Shaping a minibinder for a Uma2 family endonuclease

This site on a Uma2 family endonuclease from Micromonosporaceae poses a mixed chemical problem. Strands, helices and loops present aromatic and aliphatic side chains among charged groups and polar backbone. A 66-residue minibinder must cover the greasy parts without stranding polar atoms, its own or the target's, away from water.

Target sequence: MAAPAQEWQWPSSWTEADLRHLPDDGHRYEVFDGSLLVTPPAGETHQDISARLLIALRAAAPDGWRVLQEIGLRCGGRLLIPDLVVLPPHAPRAEADYNDTRKVPPALVVEIESRSTVLMDRGSKPLVYSEAGIPAYWRVERDGTVHIHQQPDDGEPYKLLHTVRKGSTFQVDVPFPMLLDPAAIASR

Starting binder sequence: MDYVAVYYIPPDQKEIAEDLLKEMKEEDPDLEVETEDKGGGLVVALFSEESAKKFDSEFFKRTRSR

This is the structural model for those sequences.
Amino acid sequence: MAAPAQEWQWPSSWTEADLRHLPDDGHRYEVFDGSLLVTPPAGETHQDISARLLIALRAAAPDGWRVLQEIGLRCGGRLLIPDLVVLPPHAPRAEADYNDTRKVPPALVVEIESRSTVLMDRGSKPLVYSEAGIPAYWRVERDGTVHIHQQPDDGEPYKLLHTVRKGSTFQVDVPFPMLLDPAAIASR
Amino acid sequence: MDYVAVYYIPPDQKEIAEDLLKEMKEEDPDLEVETEDKGGGLVVALFSEESAKKFDSEFFKRTRSR
């Protein structure tokens, strides 16, 4: 069977307004050009990696930068909820449901792979994020491996800068200087 | 078996999804997918990483070309 049985009023096209009526049940509800995508709740490994990476990013972040978990982003006709989002100091607070990337895009979006999202994190999502003007995208595997992507100066799709694996570290400069260590973010 | 992803597809995209699923089933008769007509649209539940990858990438291409 599909996602939890729901007696929803089905719209002719799924929009941000429709998301307000969805349950707060731990599922991730995202909108891709009128379709609703539902993925199961994250497991312990995913959440442990998320928490460890949040701590590392906040420790490195200069004053005024915000590192947030699972906030909604409006990326044109898509409504996405990345695992981690890094906002520069001048980014306004969202008044309502979603931060609009056209106002001030996040400096970094992080997706931590789960069994339900691994292929989207390698495919459609990076294309959406790069089109939204987000300069950096990290894809984190369940073993703590980090694939560091950056948008080139000329606005091309992301290029892979480096893959850092357990046993090594990598110095990033975007979104801010930070020593990235997979061993420190991997789940125990 | 737990699902990998579920798409709730509105009526105006239903035919695109159905055509794609038909093509996918022709390529892989063991395709792990379930569908249900609901609300004039289509629910598509995907139970393997390969089916979810194929559906995500192809559906995205077909709907974004509008």
């Amino acid at each position: 069977m599909a996602a939890p049985a729901q007696e929803w009023q089905w719209p002719s096209s799924w929009t941000e307004a429709d998301l307000r009526h969805l349950p707060d049940d731990g599922h991730r509800y995202e909108v891709f050009d009128g379709s609703l995508l539902v993925t199961p709740p994250a497991g312990e490994t995913h959440q442990d990696i998320s928490a460890r990476l949040l701590i590392a990013l906040r420790a490195a972040a200069p004053d005024g930068w915000r590192v947030l978990q699972e906030i909604g982003l409006r990326c044109g006709g898509r409504l996405l909820i990345p695992d981690l989002v890094v906002l520069p100091p001048h980014a306004p607070r969202a008044e309502a449901d979603y931060n609009d990337t056209r106002k001030v895009p996040p400096a970094l979006v992080v997706e931590i792979e789960s069994r339900s999202t691994v292929l989207m994190d390698r495919g459609s999502k990076p294309l959406v994020y790069s089109e939204a003007g987000i300069p950096a995208y990290w894809r984190v595997e369940r073993d703590g491996t980090v694939h560091i992507h950056q948008q080139p100066d000329d606005g091309e799709p992301y290029k892979l800068l480096h893959t850092v694996r357990k046993g090594s570290t990598f110095q990033v400069d975007v979104p801010f200087p930070m020593l990235l260590d997979p061993a420190a973010i991997a789940s125990r | 078996m737990d699902y990998v992803a579920v798409y709730y597809i509105p009526p105006d995209q239903k035919e695109i999804a159905e055509d794609l699923l038909k093509e996918m089933k022709e390529e892989d008769p063991d395709l792990e997918v379930e569908t249900e007509d609901k609300g004039g649209g289509l629910v598509v539940a995907l139970f393997s990483e390969e089916s979810a990858k194929k559906f995500d990438s192809e559906f995205f291409k077909r709907t974004r070309s509008r």

All structures and outcomes here come from computation, not experiment. Each trial edits the current lead, initially the starting binder, and is compared with it.

1. Is V4→N/A45→L worth keeping? Prediction: no, binding declines. Binder V4, in the first strand, rests against target S116, while A45, in the third, has no steady target contact. The variant cannot be placed reliably on the target. Asparagine may weaken the strand or leucine may crowd the fold, but their effects cannot be separated. Both edits are dropped.

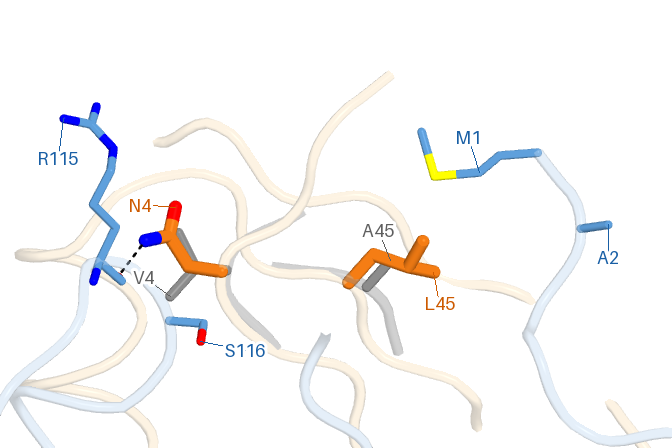
V4→N/A45→L near target M1, A2, R115 and S116, with old side chains gray, new ones orange and target residues blue. In every panel, a dashed line is a polar contact in that particular model; the description keeps to bonds found in a majority of the models.

2. Is binding preserved, improved or reduced after D2→S/K53→Q? Prediction: preserved. Binder loop position 2 makes no lasting contact with either side chain. In the second helix, Q53 lies against target L119 just as K53 does, so that contact seems not to need a positive charge. The current lead stays.

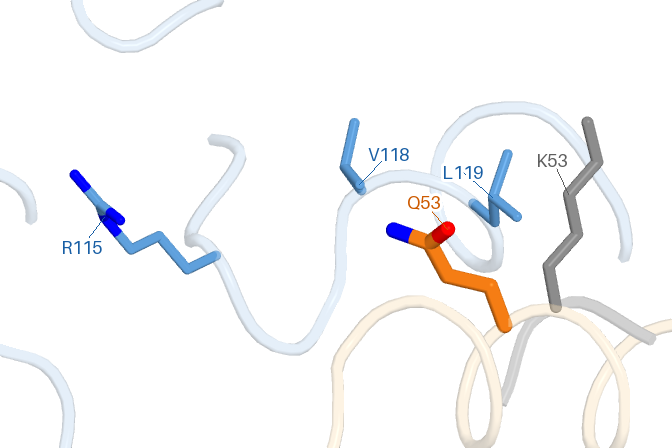
K53→Q beside target R115, V118 and L119.

3. Would K38→E make this a poorer binder? Prediction: no, about as good as before. In the binder's second strand, either residue leans on target W10, and binder D56 picks up a contact with target L119. Both side chains can lay methylene groups against the tryptophan ring, which may explain why reversing the charge matters so little. K38 is retained.

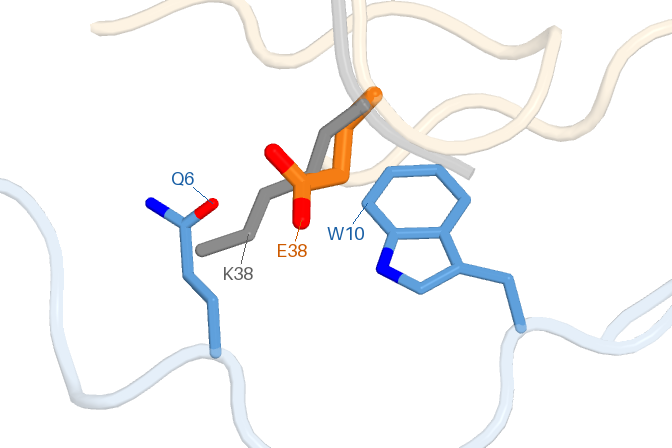
K38→E with target Q6 and W10.

4. D56→H: good idea or bad idea? Prediction: good idea, affinity rises. Binder D56, in the second helix, touches target M120 and hydrogen-bonds to S124. Histidine keeps both interactions and also packs against target F32 and S124. Its ring probably suits this partly greasy spot because it offers a flat surface along with polar nitrogens. Contacts also shift elsewhere, with binder P10 and P11 settling against target W10 as binder K38 leaves it. H56 enters the current lead.

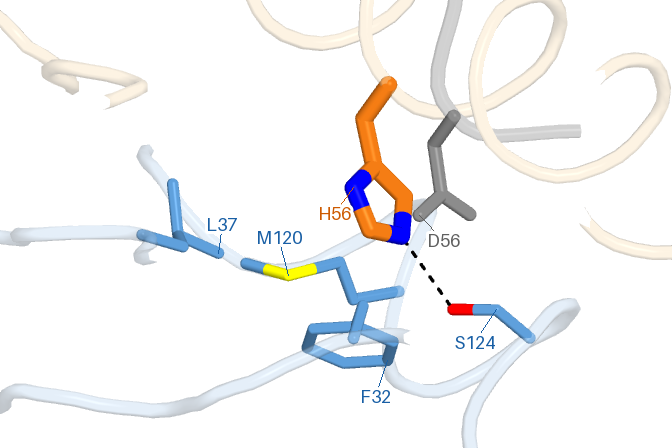
D56→H among target F32, L37, M120 and S124.

5. Is F60→I an upgrade or a downgrade? Prediction: a large downgrade. Binder F60, one helical turn beyond H56, nestles against target F32, S124 and V128. With isoleucine, no dependable binding arrangement emerges. Hydrophobicity alone appears insufficient: a shorter, branched side chain probably cannot fill the space that the ring covers. F60 stays.

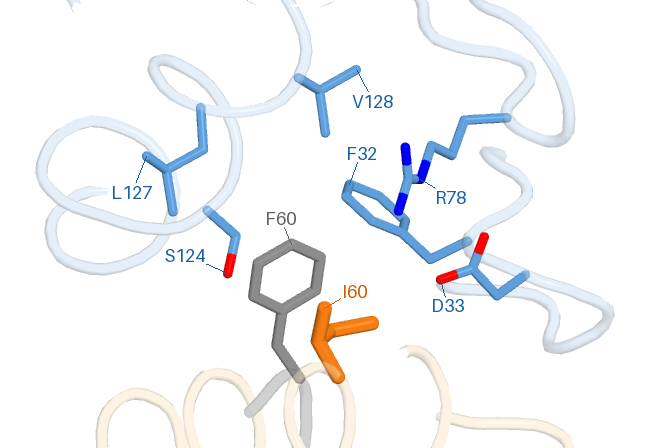
F60→I amid target F32, R78, S124, L127 and V128.

6. Before Y3→F goes on the order sheet, does it hurt binding? Prediction: no, it helps. Binder Y3, in the loop before the first strand, touches and hydrogen-bonds to target H27. Phenylalanine gives up that bond but contacts target V38, T39 and P40 as well as H27. Losing the hydroxyl apparently lets the ring settle more fully onto this patch. F3 is carried forward.

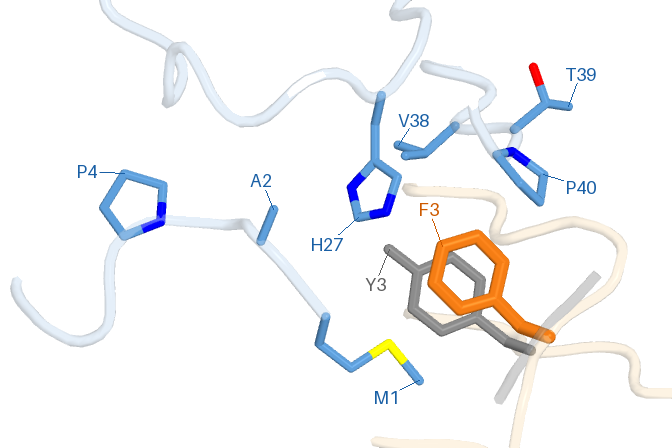
Y3→F beside target H27, V38, T39 and P40.

7. Would Y7→V be worth adopting? Prediction: no, binding declines sharply. Binder Y7 covers target L37 from the first strand, between residues whose backbones pair with the target's. The valine variant has no well-defined position on the target. Valine generally suits strands, so the likelier problem is the loss of tyrosine's reach and broad surface. Y7 stays.

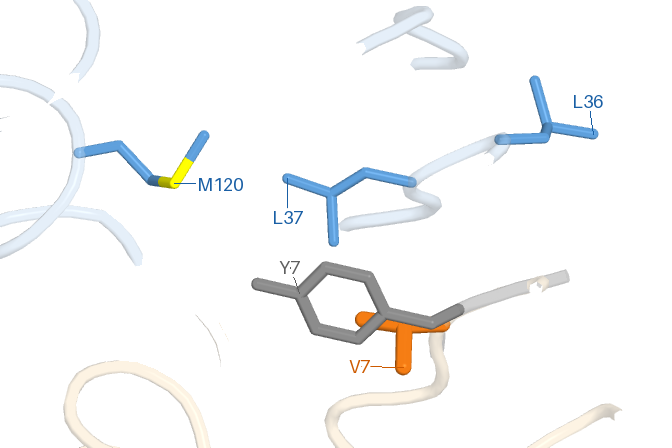
Y7→V, overlaid on the earlier design's pose, near target L36, L37 and M120.

8. Does F60→K preserve, improve or reduce binding? Prediction: it greatly reduces it. The binder loses the ring that meets target F32, S124 and V128, and its placement becomes uncertain. Lysine has length but brings a charge to a largely nonpolar patch. Together with the isoleucine result, this suggests a need for a broad, uncharged side chain. The edit is dropped.

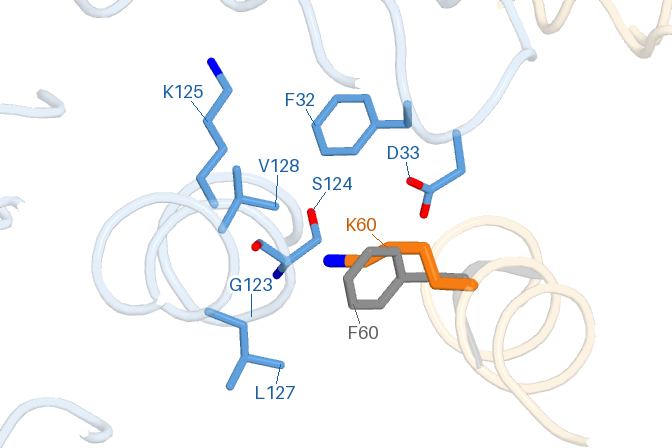
F60→K, overlaid on the earlier design's pose, near target F32, S124, L127 and V128.

9. Suppose E49→D/K53→E were present: would the binder be poorer? Prediction: no, better. Both positions lie in the binder's second helix. E49 touches target R115, and D49 adds a salt bridge to it. E53 keeps the lysine's contact with target L119, while binder F60 gains one with target R78. A more negative helix face plausibly complements R115, though neither edit can be credited alone. Both join the current lead.

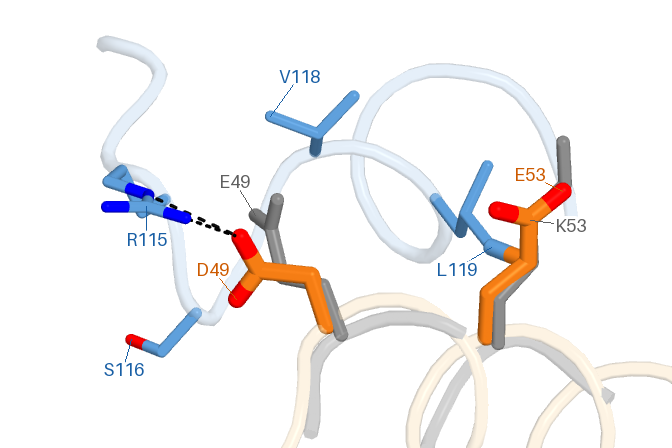
E49→D/K53→E facing target R115, S116, V118 and L119.

10. Is R64→E a good idea or a bad one? Prediction: a bad one, binding drops. Binder R64, in the terminal loop, sits near the similarly charged target R78. Glutamate removes that pairing but lands near target E131, which forms a salt bridge with R64 in the starting complex. With both charges nearby, the reversal seems to trade one repulsion for another. R64 stays.

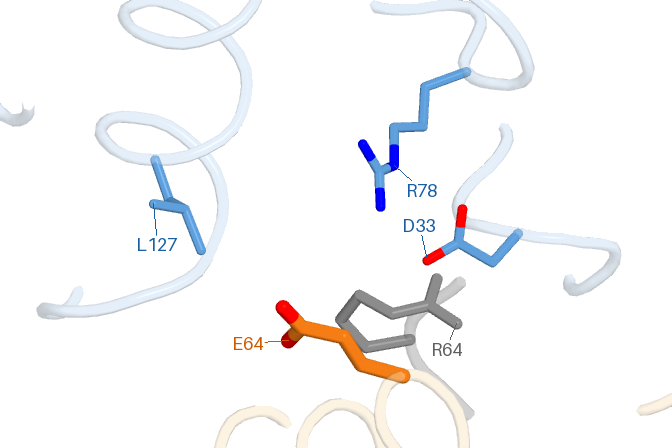
R64→E near target D33, R78 and L127.

11. Is the E53→D variant an upgrade or a downgrade? Prediction: an upgrade. Binder E53 touches only target L119. The shorter aspartate tucks against target S116, T117, V118 and L119 and hydrogen-bonds to the backbone of V118, L119 and M120. A target helix begins here, so the carboxylate probably caps its exposed amide groups. Since the charge is unchanged, geometry is the likely reason for the gain. Binder D49 also gains contact with target S116 as binder V4 loses it, and binder S57 meets target L119. D53 is carried forward.

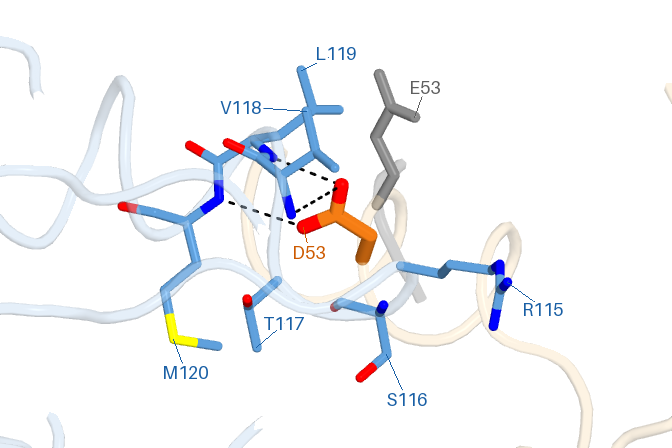
E53→D alongside the target stretch from R115 to M120.

12. Before ordering F3→D, should we expect it to hurt binding? Prediction: yes, binding suffers badly. In the current lead, the binder's F3 ring contacts target A2, H27, V38, T39 and P40. Aspartate holds none of these steadily. Small and charged, it probably favors water and leaves the patch uncovered. F3 stays.

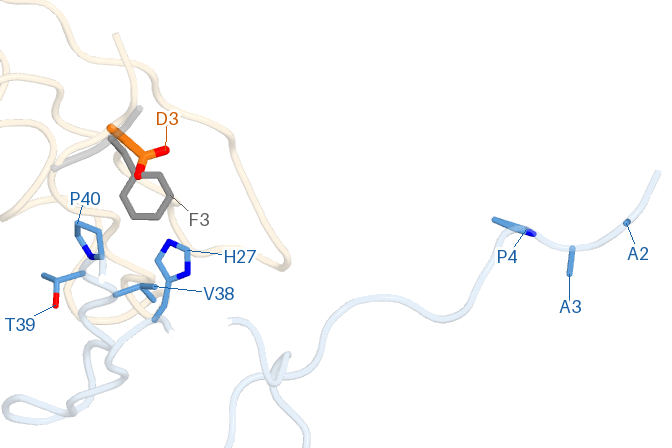
F3→D with target A2, H27, V38, T39 and P40.

13. If F3→R were adopted, would it be worth keeping? Prediction: no, binding declines. At the same binder loop position, arginine only grazes target P40 and loses the ring's other contacts. Its longer chain may explain why it costs less than aspartate, but neither charge replaces an aromatic ring. The current lead is unchanged.

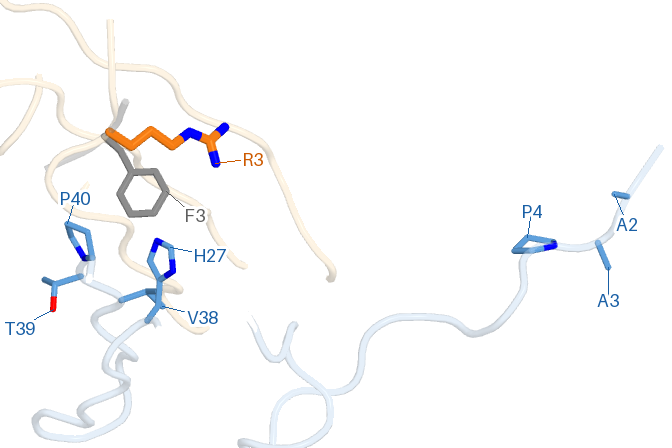
F3→R with target A2, H27, V38, T39 and P40.

14. Is binding preserved, improved or reduced following E34→D? Prediction: preserved. Neither residue at this position in the binder's second strand stays in touch with the target. Shortening an acid probably matters little when it has no target partner to reach. E34 is retained.

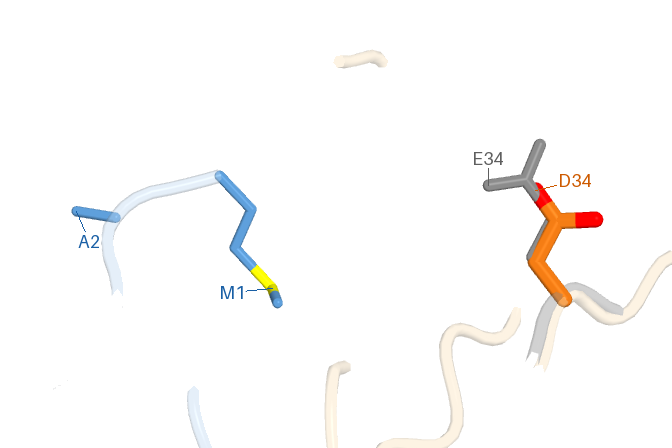
E34→D shown with target M1 and A2.

15. Would the binder be poorer with E34→N/D53→V? Prediction: yes, poorer. Binder position 34 remains clear of the target. V53 touches only target L119, losing the hydrogen bonds to the V118–M120 backbone, and binder S57 also leaves L119. Valine's inability to cap the helix is the likeliest cause, although E34→N is not tested alone. Neither edit is kept.

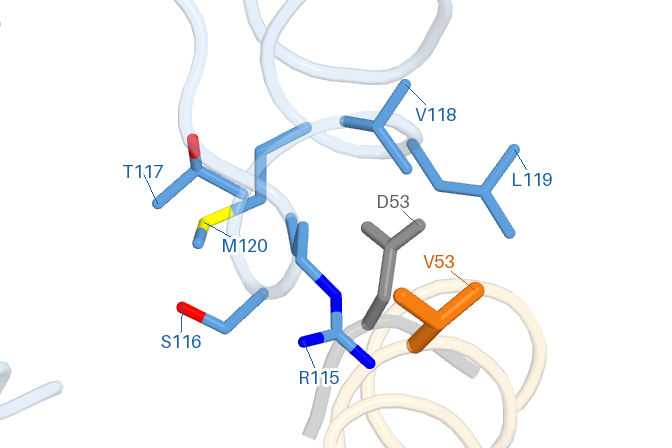
D53→V alongside the target stretch from R115 to M120.

16. V6→S: good idea or bad idea? Prediction: bad idea, binding drops steeply. This residue in the binder's first strand keeps its backbone hydrogen bond to target V38, but its neighbors shift. Binder F3 loses target T39, and binder Y8 loses its packing against target W8 and L36. New contacts, including Y8 with target W14, evidently do not compensate. Valine's branched, strand-favoring side chain may hold this segment in shape better than serine does. V6 stays.

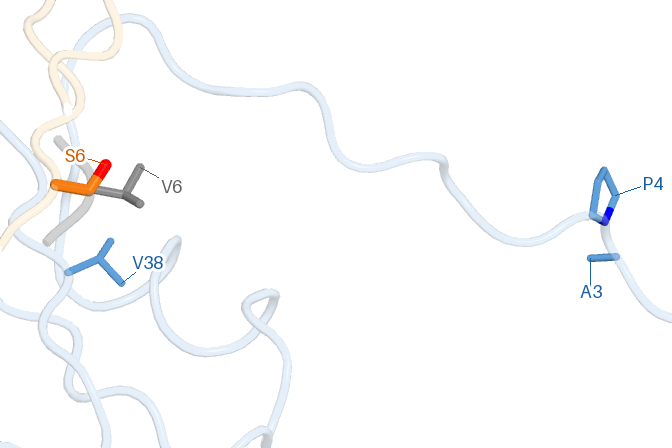
V6→S near target A3, P4 and V38.

17. Is H56→D an upgrade or a downgrade? Prediction: a large downgrade. Restoring the binder's original aspartate removes the packing against target F32 and M120, leaving a hydrogen bond to the backbone of S124. Binder P10 and P11 also lose target W10, while binder K38 and V43 gain it. The reversal agrees with trial 4 and suggests that a hydrogen bond alone cannot replace the ring. H56 stays.

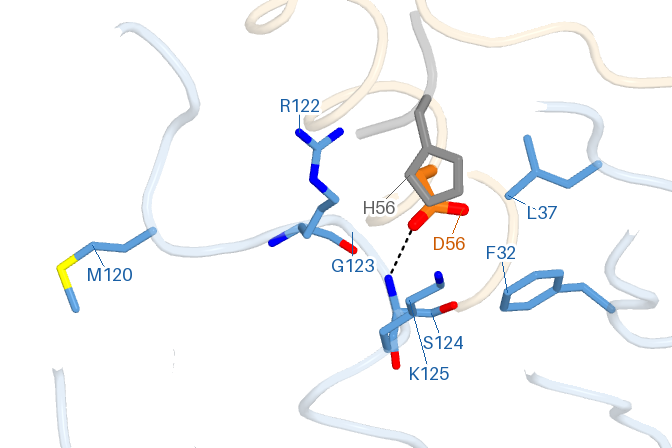
H56→D among target F32, L37, M120 and S124.

The best design overall is the one from trial 11, carrying Y3→F/E49→D/K53→D/D56→H relative to the start. It is predicted to bind far better than the starting binder, with a confidently modelled interface.

Final binder sequence: MDFVAVYYIPPDQKEIAEDLLKEMKEEDPDLEVETEDKGGGLVVALFSDESADKFHSEFFKRTRSR

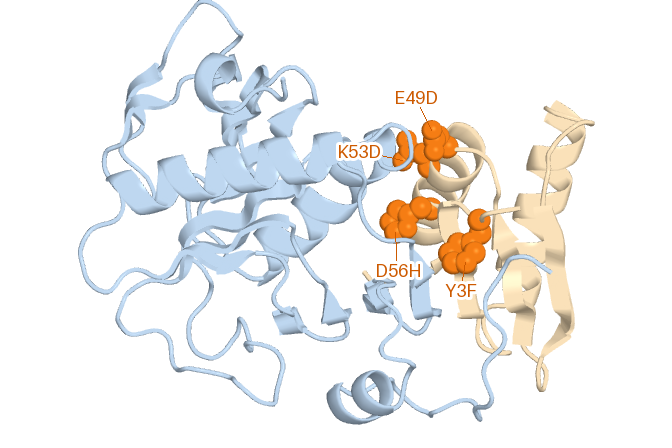
The whole final complex, with the target pale blue, the binder pale orange and side chains that differ from the start as orange spheres.

What does this target want from a binder? The predictions favor a strand that pairs with target L36 and V38 through the backbones of binder Y8 and V6, with valine at position 6 and a large ring at position 7 covering target L37. Ahead of that strand, they favor phenylalanine at position 3, against target H27 and V38–P40. Binder Y8, P10 and P11 also cover target W10, though no trial edits them.

Along the binder's second helix, the predictions favor aspartate at 53 for the target's V118–M120 backbone, histidine at 56 for target F32, M120 and S124, and phenylalanine at 60 for the patch around target F32 and V128. Aspartate at 49 sits beside target R115, but its separate contribution is unknown.

Binder positions 2, 34 and 38 appear tolerant of the changes that leave predicted binding steady. The predictions argue against charges at 3 or 60, a small branched residue in place of the ring at 7 or 60, serine at 6, aspartate at 56, glutamate at 64, and giving up the backbone hydrogen bonds made by D53.